The binder covers a patch of its target where a β-sheet meets a helix near the C-terminus. Exposed hydrophobic side chains run from the sheet onto the helix, bordered by the N-terminus and by loops rich in charged and polar residues. The target is an OB-fold nucleic acid binding protein (tRNA/helicase type) from Methanotorris, and the sequence may represent just one domain.

Target sequence: MYKLKKISEIKDIDEKVAVIGRVKDIGEKIKVEDDSGEILVSLRKNSNDVQLNINSKVLVFGTTKLTPKGIIILGNVVVVDDADEELLMEFEDIIQKLNKKNKIN

The starting design is a 73-residue minibinder that meets this surface with its second and third helices.

Starting sequence: SEERRRALERLKAESATLAAAIRTREQLVAKYEEFARIIEREERRGILTEEDIERGVSVFFKGAVAFAVRAKQ

The two are predicted to dock like this:
């Protein structure tokens, strides 16, 4: 399952991760920023139905890949701007509980 | 590759069905846990590609977020 991480915690390649942040730039790749850093996100073609704006709050999930510019996320995005904040926090808590299974040892 | 195609369609359908069943906060938690088990099942089988699994995950996440948007209203 996807591991919810702060951007600064993303160190490994080929790892399934989730990030919550804001869109800072939209180009060939999308730049997403949280309070720990920023990361480039490459969206899969079949996920391009999403309307993104600068400063949209997003949930990004995908697999980390190494590029000449560093580690990026190859995957998908969901806009969460309008989501009930308490339910969004519950969603984050569920993802974190699943990550706890992967911290044994 | 017919086995892979059938497995992908089943995953997408299961993901959509689980997300559509979310009507309450308690169901959000329960349906996510059930979905996580479906993903673990598919990962153990090894029939689906990483991209295939991401398609199912995307279907579920979009539905779960849509519930959270509706609940705000």
């Amino acid at each position: 399952m996807y591991k919810l991480k702060k951007i600064s915690e993303i160190k490994d390649i080929d790892e399934k991760v989730a990030v919550i942040g804001r869109v800072k730039d939209i180009g060939e790749k999308i730049k997403v920023e949280d309070d720990s850093g920023e990361i480039l996100v490459s969206l899969r073609k079949n996920s391009n139905d999403v309307q993104l704006n600068i400063n949209s709050k997003v949930l990004v999930f995908g697999t980390t890949k190494l590029t000449p510019k560093g580690i990026i996320i190859l995957g998908n995005v969901v806009v969460v701007d309008d989501a009930d904040e308490e339910l969004l926090m519950e969603f984050e808590d569920i993802i974190q509980k699943l990550n706890k299974k992967n911290k044994i040892n | 590759s017919e086995e892979r195609r059938r497995a992908l369609e089943r995953l997408k359908a299961e993901s959509a069905t689980l997300a559509a069943a979310i009507r309450t906060r308690e169901q959000l938690v329960a349906k996510y846990e059930e979905f996580a088990r479906i993903i673990e099942r598919e990962e153990r089988r090894g029939i689906l590609t990483e991209e295939d699994i991401e398609r199912g995950v995307s279907v579920f996440f979009k539905g779960a977020v849509a519930f959270a948007v509706r609940a705000k209203q």

All structures and outcomes here are model predictions, and none comes from an experiment. Each candidate makes one change to the reference, the best design so far, which is initially the starting design.

The first candidate carries Y32P. The binder's Tyr32, in the second helix, lies against the target's Met1, Phe91, Ile94, Ile95 and Leu98. This candidate is expected to be a weaker binder, and it cannot be placed on the target with confidence. Proline removes a broad aromatic surface and lacks the backbone NH that a helix needs, and either could be responsible.

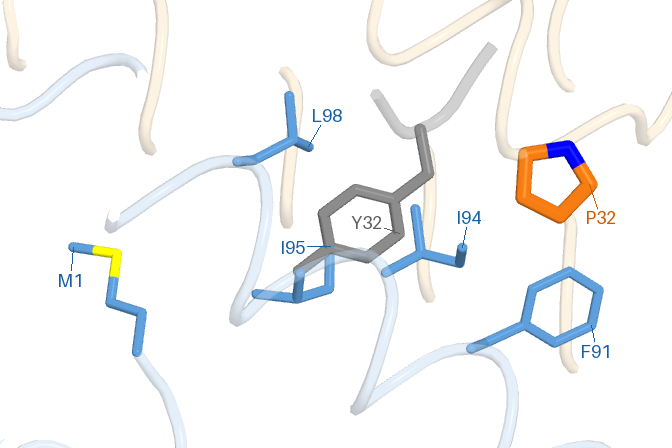
Y32P beside the target's Met1, Phe91, Ile94, Ile95 and Leu98, with the old side chain in gray, the new one in orange and target residues in blue. Only one of the repeated predictions is pictured each time, with dashes for its possible hydrogen bonds; the discussion ignores those that don't recur across predictions.

V69A shortens a third-helix valine that rests on the target's Asp82 and Ala83. Predicted binding stays about the same. Alanine only grazes Asp82, while elsewhere some hydrophobic contacts give way to polar ones. The valine's contact with this loop appears dispensable.

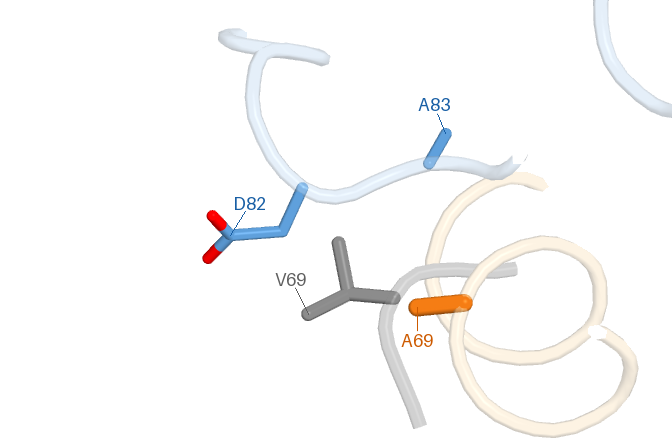
V69A with the target's Asp82 and Ala83.

In the second helix, V29M replaces a valine that touches the target's Ile94. The change is expected to leave affinity much as it is. Methionine keeps that contact and reaches the target's Lys97, but brushing a flexible lysine probably buries little extra surface.

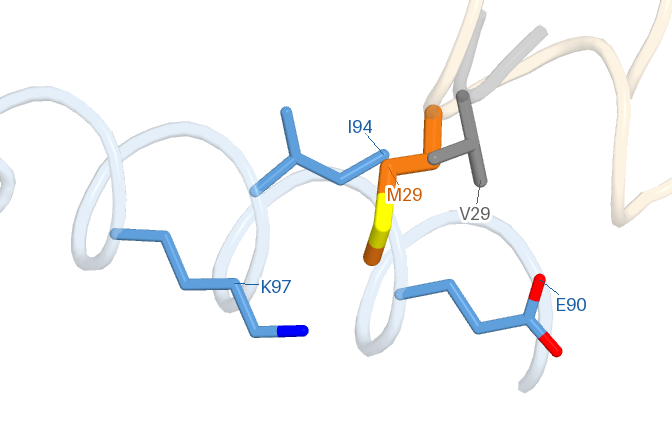
V29M with the target's Glu90, Ile94 and Lys97.

S58I alters a third-helix serine that sits against Phe61 on the target's sheet. The candidate is expected to bind about as well as the reference. Isoleucine adds contacts with the target's Ser47 and Asn76, though their value may be offset by its β-branched shape, which is not ideal in a helix.

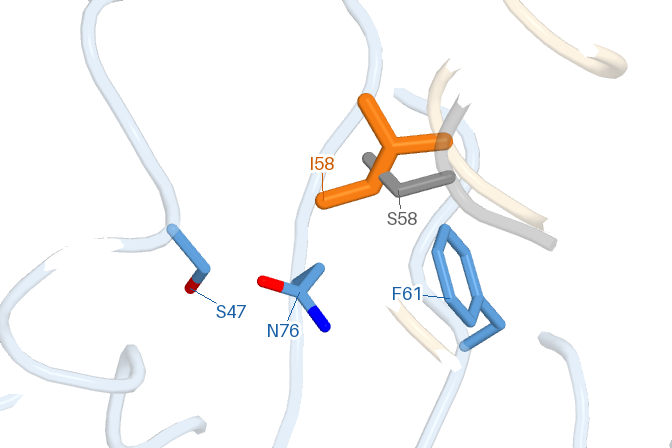
S58I with the target's Ser47, Phe61 and Asn76.

Next comes A68N. The binder's Ala68, in the third helix, touches the target's Ala83 and Leu87 and makes a backbone-to-backbone hydrogen bond with Asp84. No real shift in affinity is predicted. Asparagine hydrogen-bonds to the Asp84 backbone and stays against Leu87, so it seems to replace roughly what alanine offers.

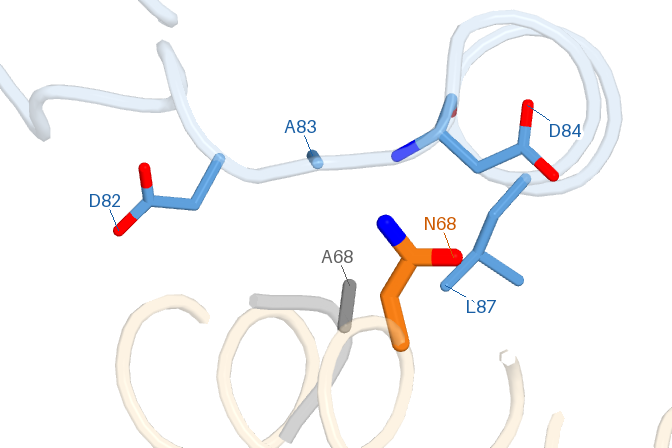
A68N with the target's Asp82, Ala83, Asp84 and Leu87.

E54W changes a third-helix glutamate that forms a salt bridge with the target's Arg44. It is predicted to diminish binding, and no reliable bound arrangement emerges. Tryptophan cannot pair its charge with arginine as glutamate does, being neutral, and its bulk may be hard to accommodate.

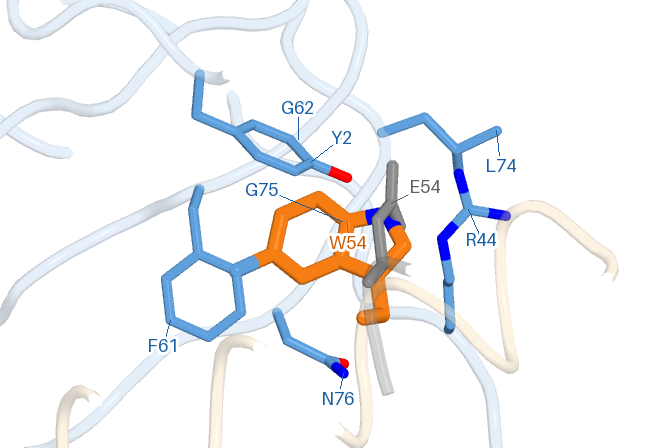
E54W with target residues including Tyr2, Arg44, Phe61 and Asn76.

With R25S, the second helix gives up an arginine that lies against the target's Leu87 and forms salt bridges with Glu86 and Glu90. Expected affinity is essentially unchanged. Serine hardly reaches the target, just skimming Ile94. New contacts may compensate: the binder's Val29 meets the target's Leu98, and its Tyr32 hydrogen-bonds to the backbone of the target's Tyr2.

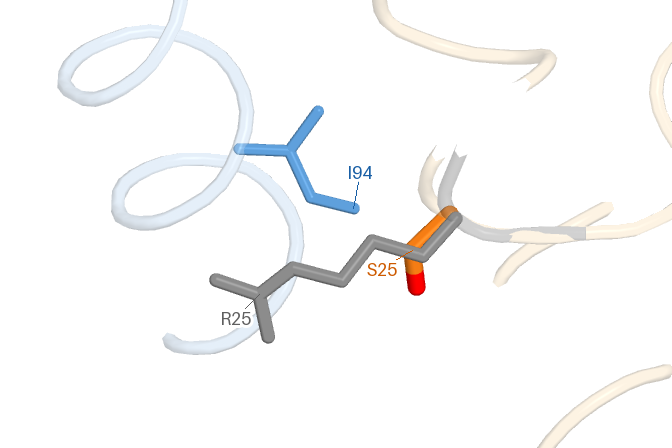
R25S near the target's Ile94, with the old binder laid onto the new pose.

F35H swaps a second-helix phenylalanine that only brushes the target's Met1. The change is predicted neither to boost nor to diminish binding. Histidine makes no lasting contact with the target, but in this reference there is little direct contact to lose.

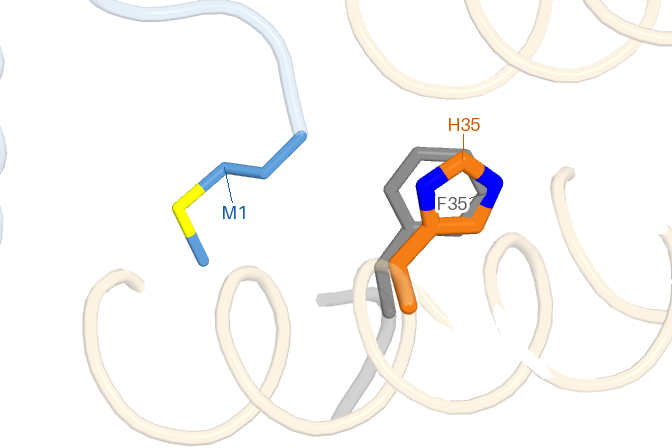
F35H with the target's Met1.

E54D returns to the binder glutamate paired with the target's Arg44. This candidate is expected to be a comparable binder. Aspartate keeps the salt bridge, lies against Arg44 and adds a hydrogen bond to the target's Tyr2. Set beside the tryptophan result, this suggests that a modestly sized acid suits the site, whichever of the two it is.

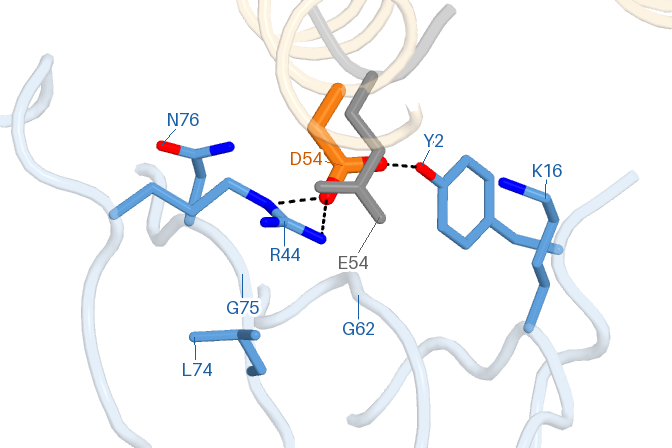
E54D with target residues including Tyr2, Lys16 and Arg44.

One helical turn earlier, E51D shortens another binder glutamate, which leans on the target's Arg44. Predicted affinity holds steady. Aspartate instead hydrogen-bonds to the target's Asn46, apparently an even trade at the edge of the interface.

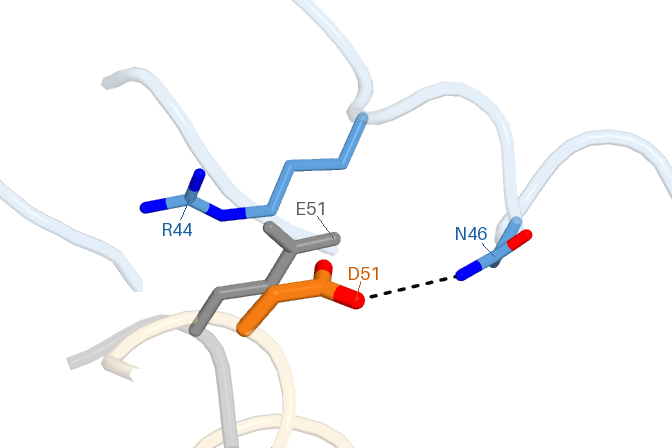
E51D with the target's Arg44 and Asn46.

R55F replaces a third-helix arginine that scarcely meets the target's Asn46. Little effect on binding is predicted. Phenylalanine is just as distant an acquaintance of Asn46, and its ring finds no hydrophobic partner on the target.

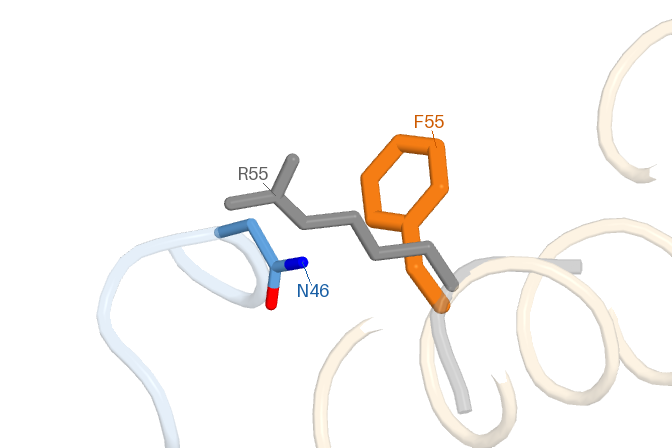
R55F with the target's Asn46.

R55E reverses the charge of that same binder arginine beside the target's Asn46. Again, the candidate is expected to match the reference. Glutamate makes the same glancing contact, so the position is probably too peripheral for its charge to matter.

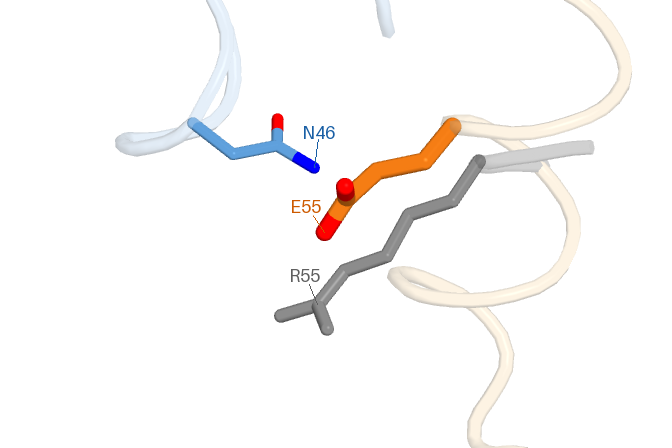
R55E with the target's Asn46.

E51Y puts an aromatic ring in place of the binder glutamate resting on the target's Arg44. It is expected neither to enhance nor to reduce affinity. Tyrosine also rests on Arg44, which suggests that position 51 does not need a negative charge.

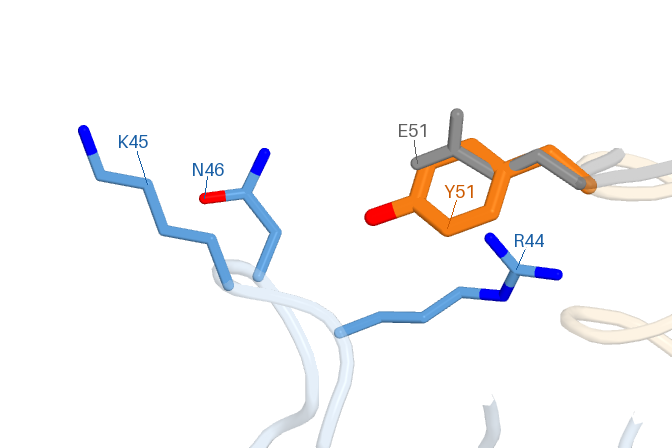
E51Y with the target's Arg44, Lys45 and Asn46.

I53E changes a third-helix isoleucine that has no persistent contact with the target. Binding is predicted to remain about level. Glutamate forms a salt bridge with the target's Lys16, but such pairs often gain little when they must compete with water. None of the changes so far is kept.

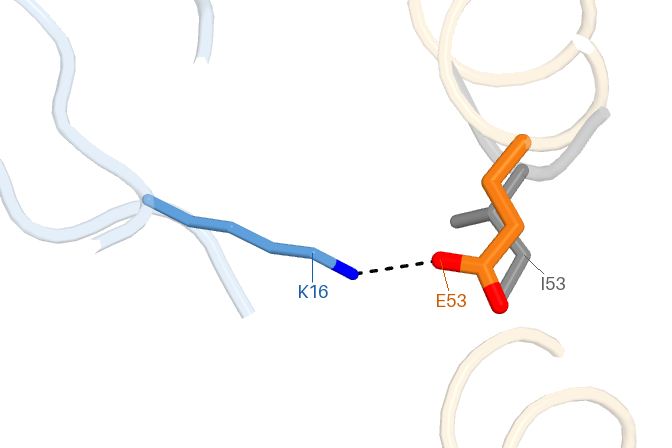
I53E with the target's Lys16.

A68M revisits the binder alanine that touches the target's Ala83 and Leu87 and shares a backbone hydrogen bond with Asp84. This candidate is expected to be a much stronger binder, and it becomes the reference. Methionine retains those interactions and extends to Leu88 and Phe91 on the target's helix, while the binder's Ala64 loses touch with Phe91. A long, flexible, nonpolar side chain probably fills a hydrophobic recess that neither alanine nor the shorter, polar asparagine can reach into.

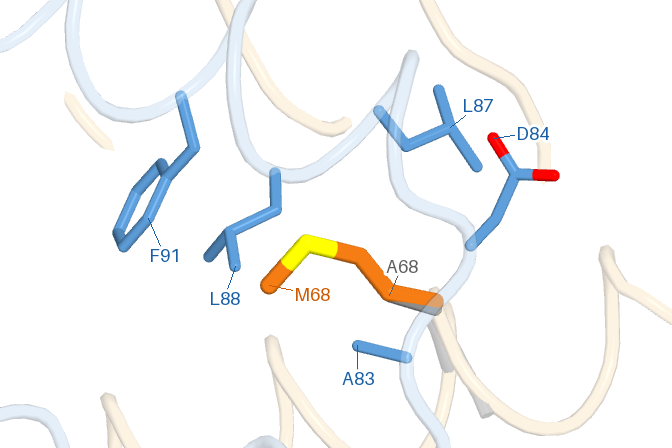
A68M with the target's Ala83, Asp84, Leu87, Leu88 and Phe91.

R25Q is made with Met68 in place. In this reference, the binder's Arg25 lies against the target's Leu87 and Glu90 and forms a salt bridge with the latter. The change is predicted to diminish binding sharply. Glutamine holds no stable contact, the binder shifts on the target, and its Ser58 leaves the target's Phe61. Arginine may help anchor this particular arrangement, although the starting design tolerates serine here.

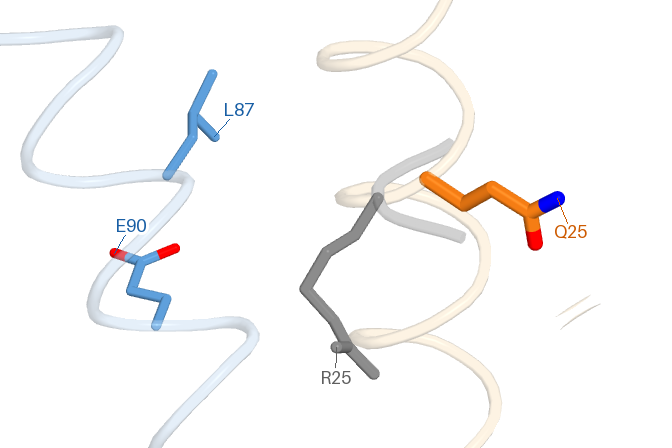
R25Q with the target's Leu87 and Glu90.

R25I offers a hydrophobic substitute for the same binder arginine, the partner of the target's Leu87 and Glu90. It is expected to reduce affinity greatly. Isoleucine touches Glu90 without forming a salt bridge, and the binder's Tyr32 loses the target's Ile94. Both results point to a need for arginine's charge and reach once Met68 is present. Serine is not tried in this background, so that dependence remains an inference.

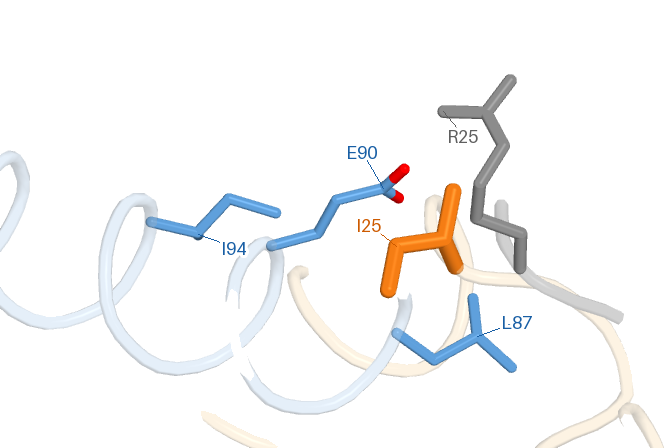
R25I with the target's Leu87, Glu90 and Ile94.

S58L changes the binder serine that sits on the target's Phe61. It is predicted to boost binding, and the candidate, carrying both Met68 and Leu58, becomes the reference. Leucine touches the target's Asn48, Phe61 and Asn76, and the binder's Glu50 regains a hydrogen bond to the target's Thr63. Leucine likely covers the sheet better than serine and suits a helix better than isoleucine. However, isoleucine was tried without Met68, so the two are not strictly comparable.

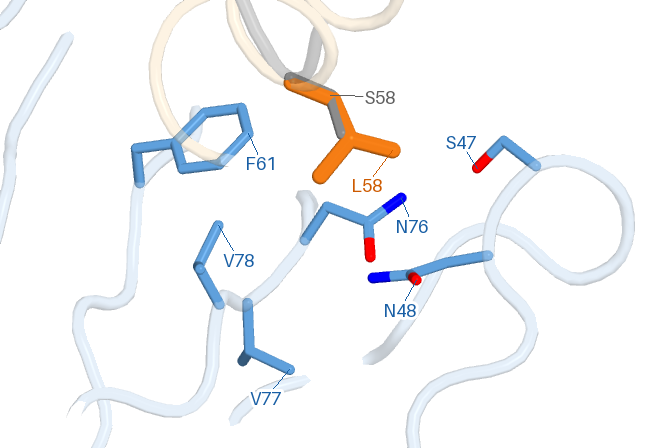
S58L with target residues including Asn48, Phe61, Asn76 and Val78.

F35V replaces the binder's Phe35, which in this reference is settled against the target's Met1. The candidate is expected to be a far weaker binder. Valine has no sustained target contact, and despite new contacts elsewhere, the binder's Tyr32 comes away from the target's Met1, Ile94 and Leu98. The ring may support Tyr32's packing. Histidine may have been tolerated because it is also a flat ring, or because Phe35 was less engaged in the starting design.

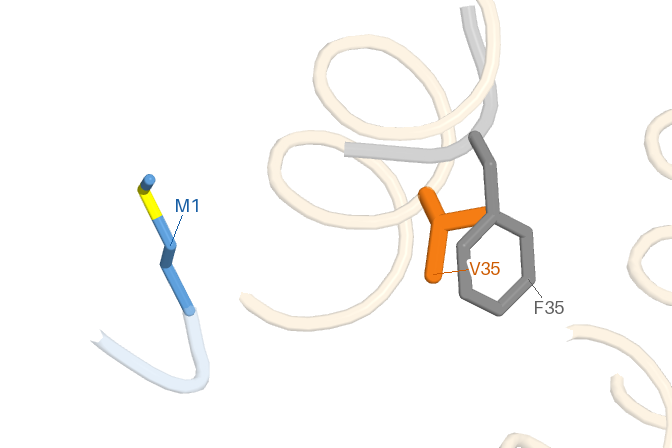
F35V with the target's Met1.

The best design overall is therefore A68M+S58L. It is expected to be a much stronger binder than the starting design, and its interface is modelled with confidence.

Final sequence: SEERRRALERLKAESATLAAAIRTREQLVAKYEEFARIIEREERRGILTEEDIERGVLVFFKGAVAFMVRAKQ

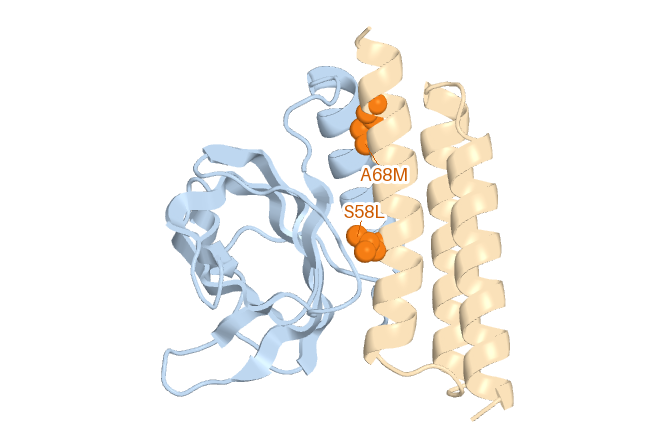
The final complex, with the target in pale blue, the binder in pale orange and the side chains that differ from the start as orange spheres.

The predictions favor a binder that covers this target's hydrophobic surface with well-fitted side chains. Binder position 68 does best with methionine, long and nonpolar enough to reach the target's Leu88 and Phe91, and position 58 with leucine over the target's Phe61. The binder's Tyr32 spans the target's Met1 and helix, with Phe35 beside it on Met1. The binder's own Phe61, never varied, links the sheet and helix patches by touching the target's Leu59, Phe61 and Phe91.

Around that core, the predictions favor arginine at binder position 25, facing the target's Glu90, and an acid at 54, facing its Arg44. They argue against proline at 32, tryptophan at 54 and, in the improved designs, glutamine or isoleucine at 25 and valine at 35. Binder positions 29, 51, 53, 55 and 69 accept the changes tried in the starting design, but extra contacts at these margins bring no predicted gain.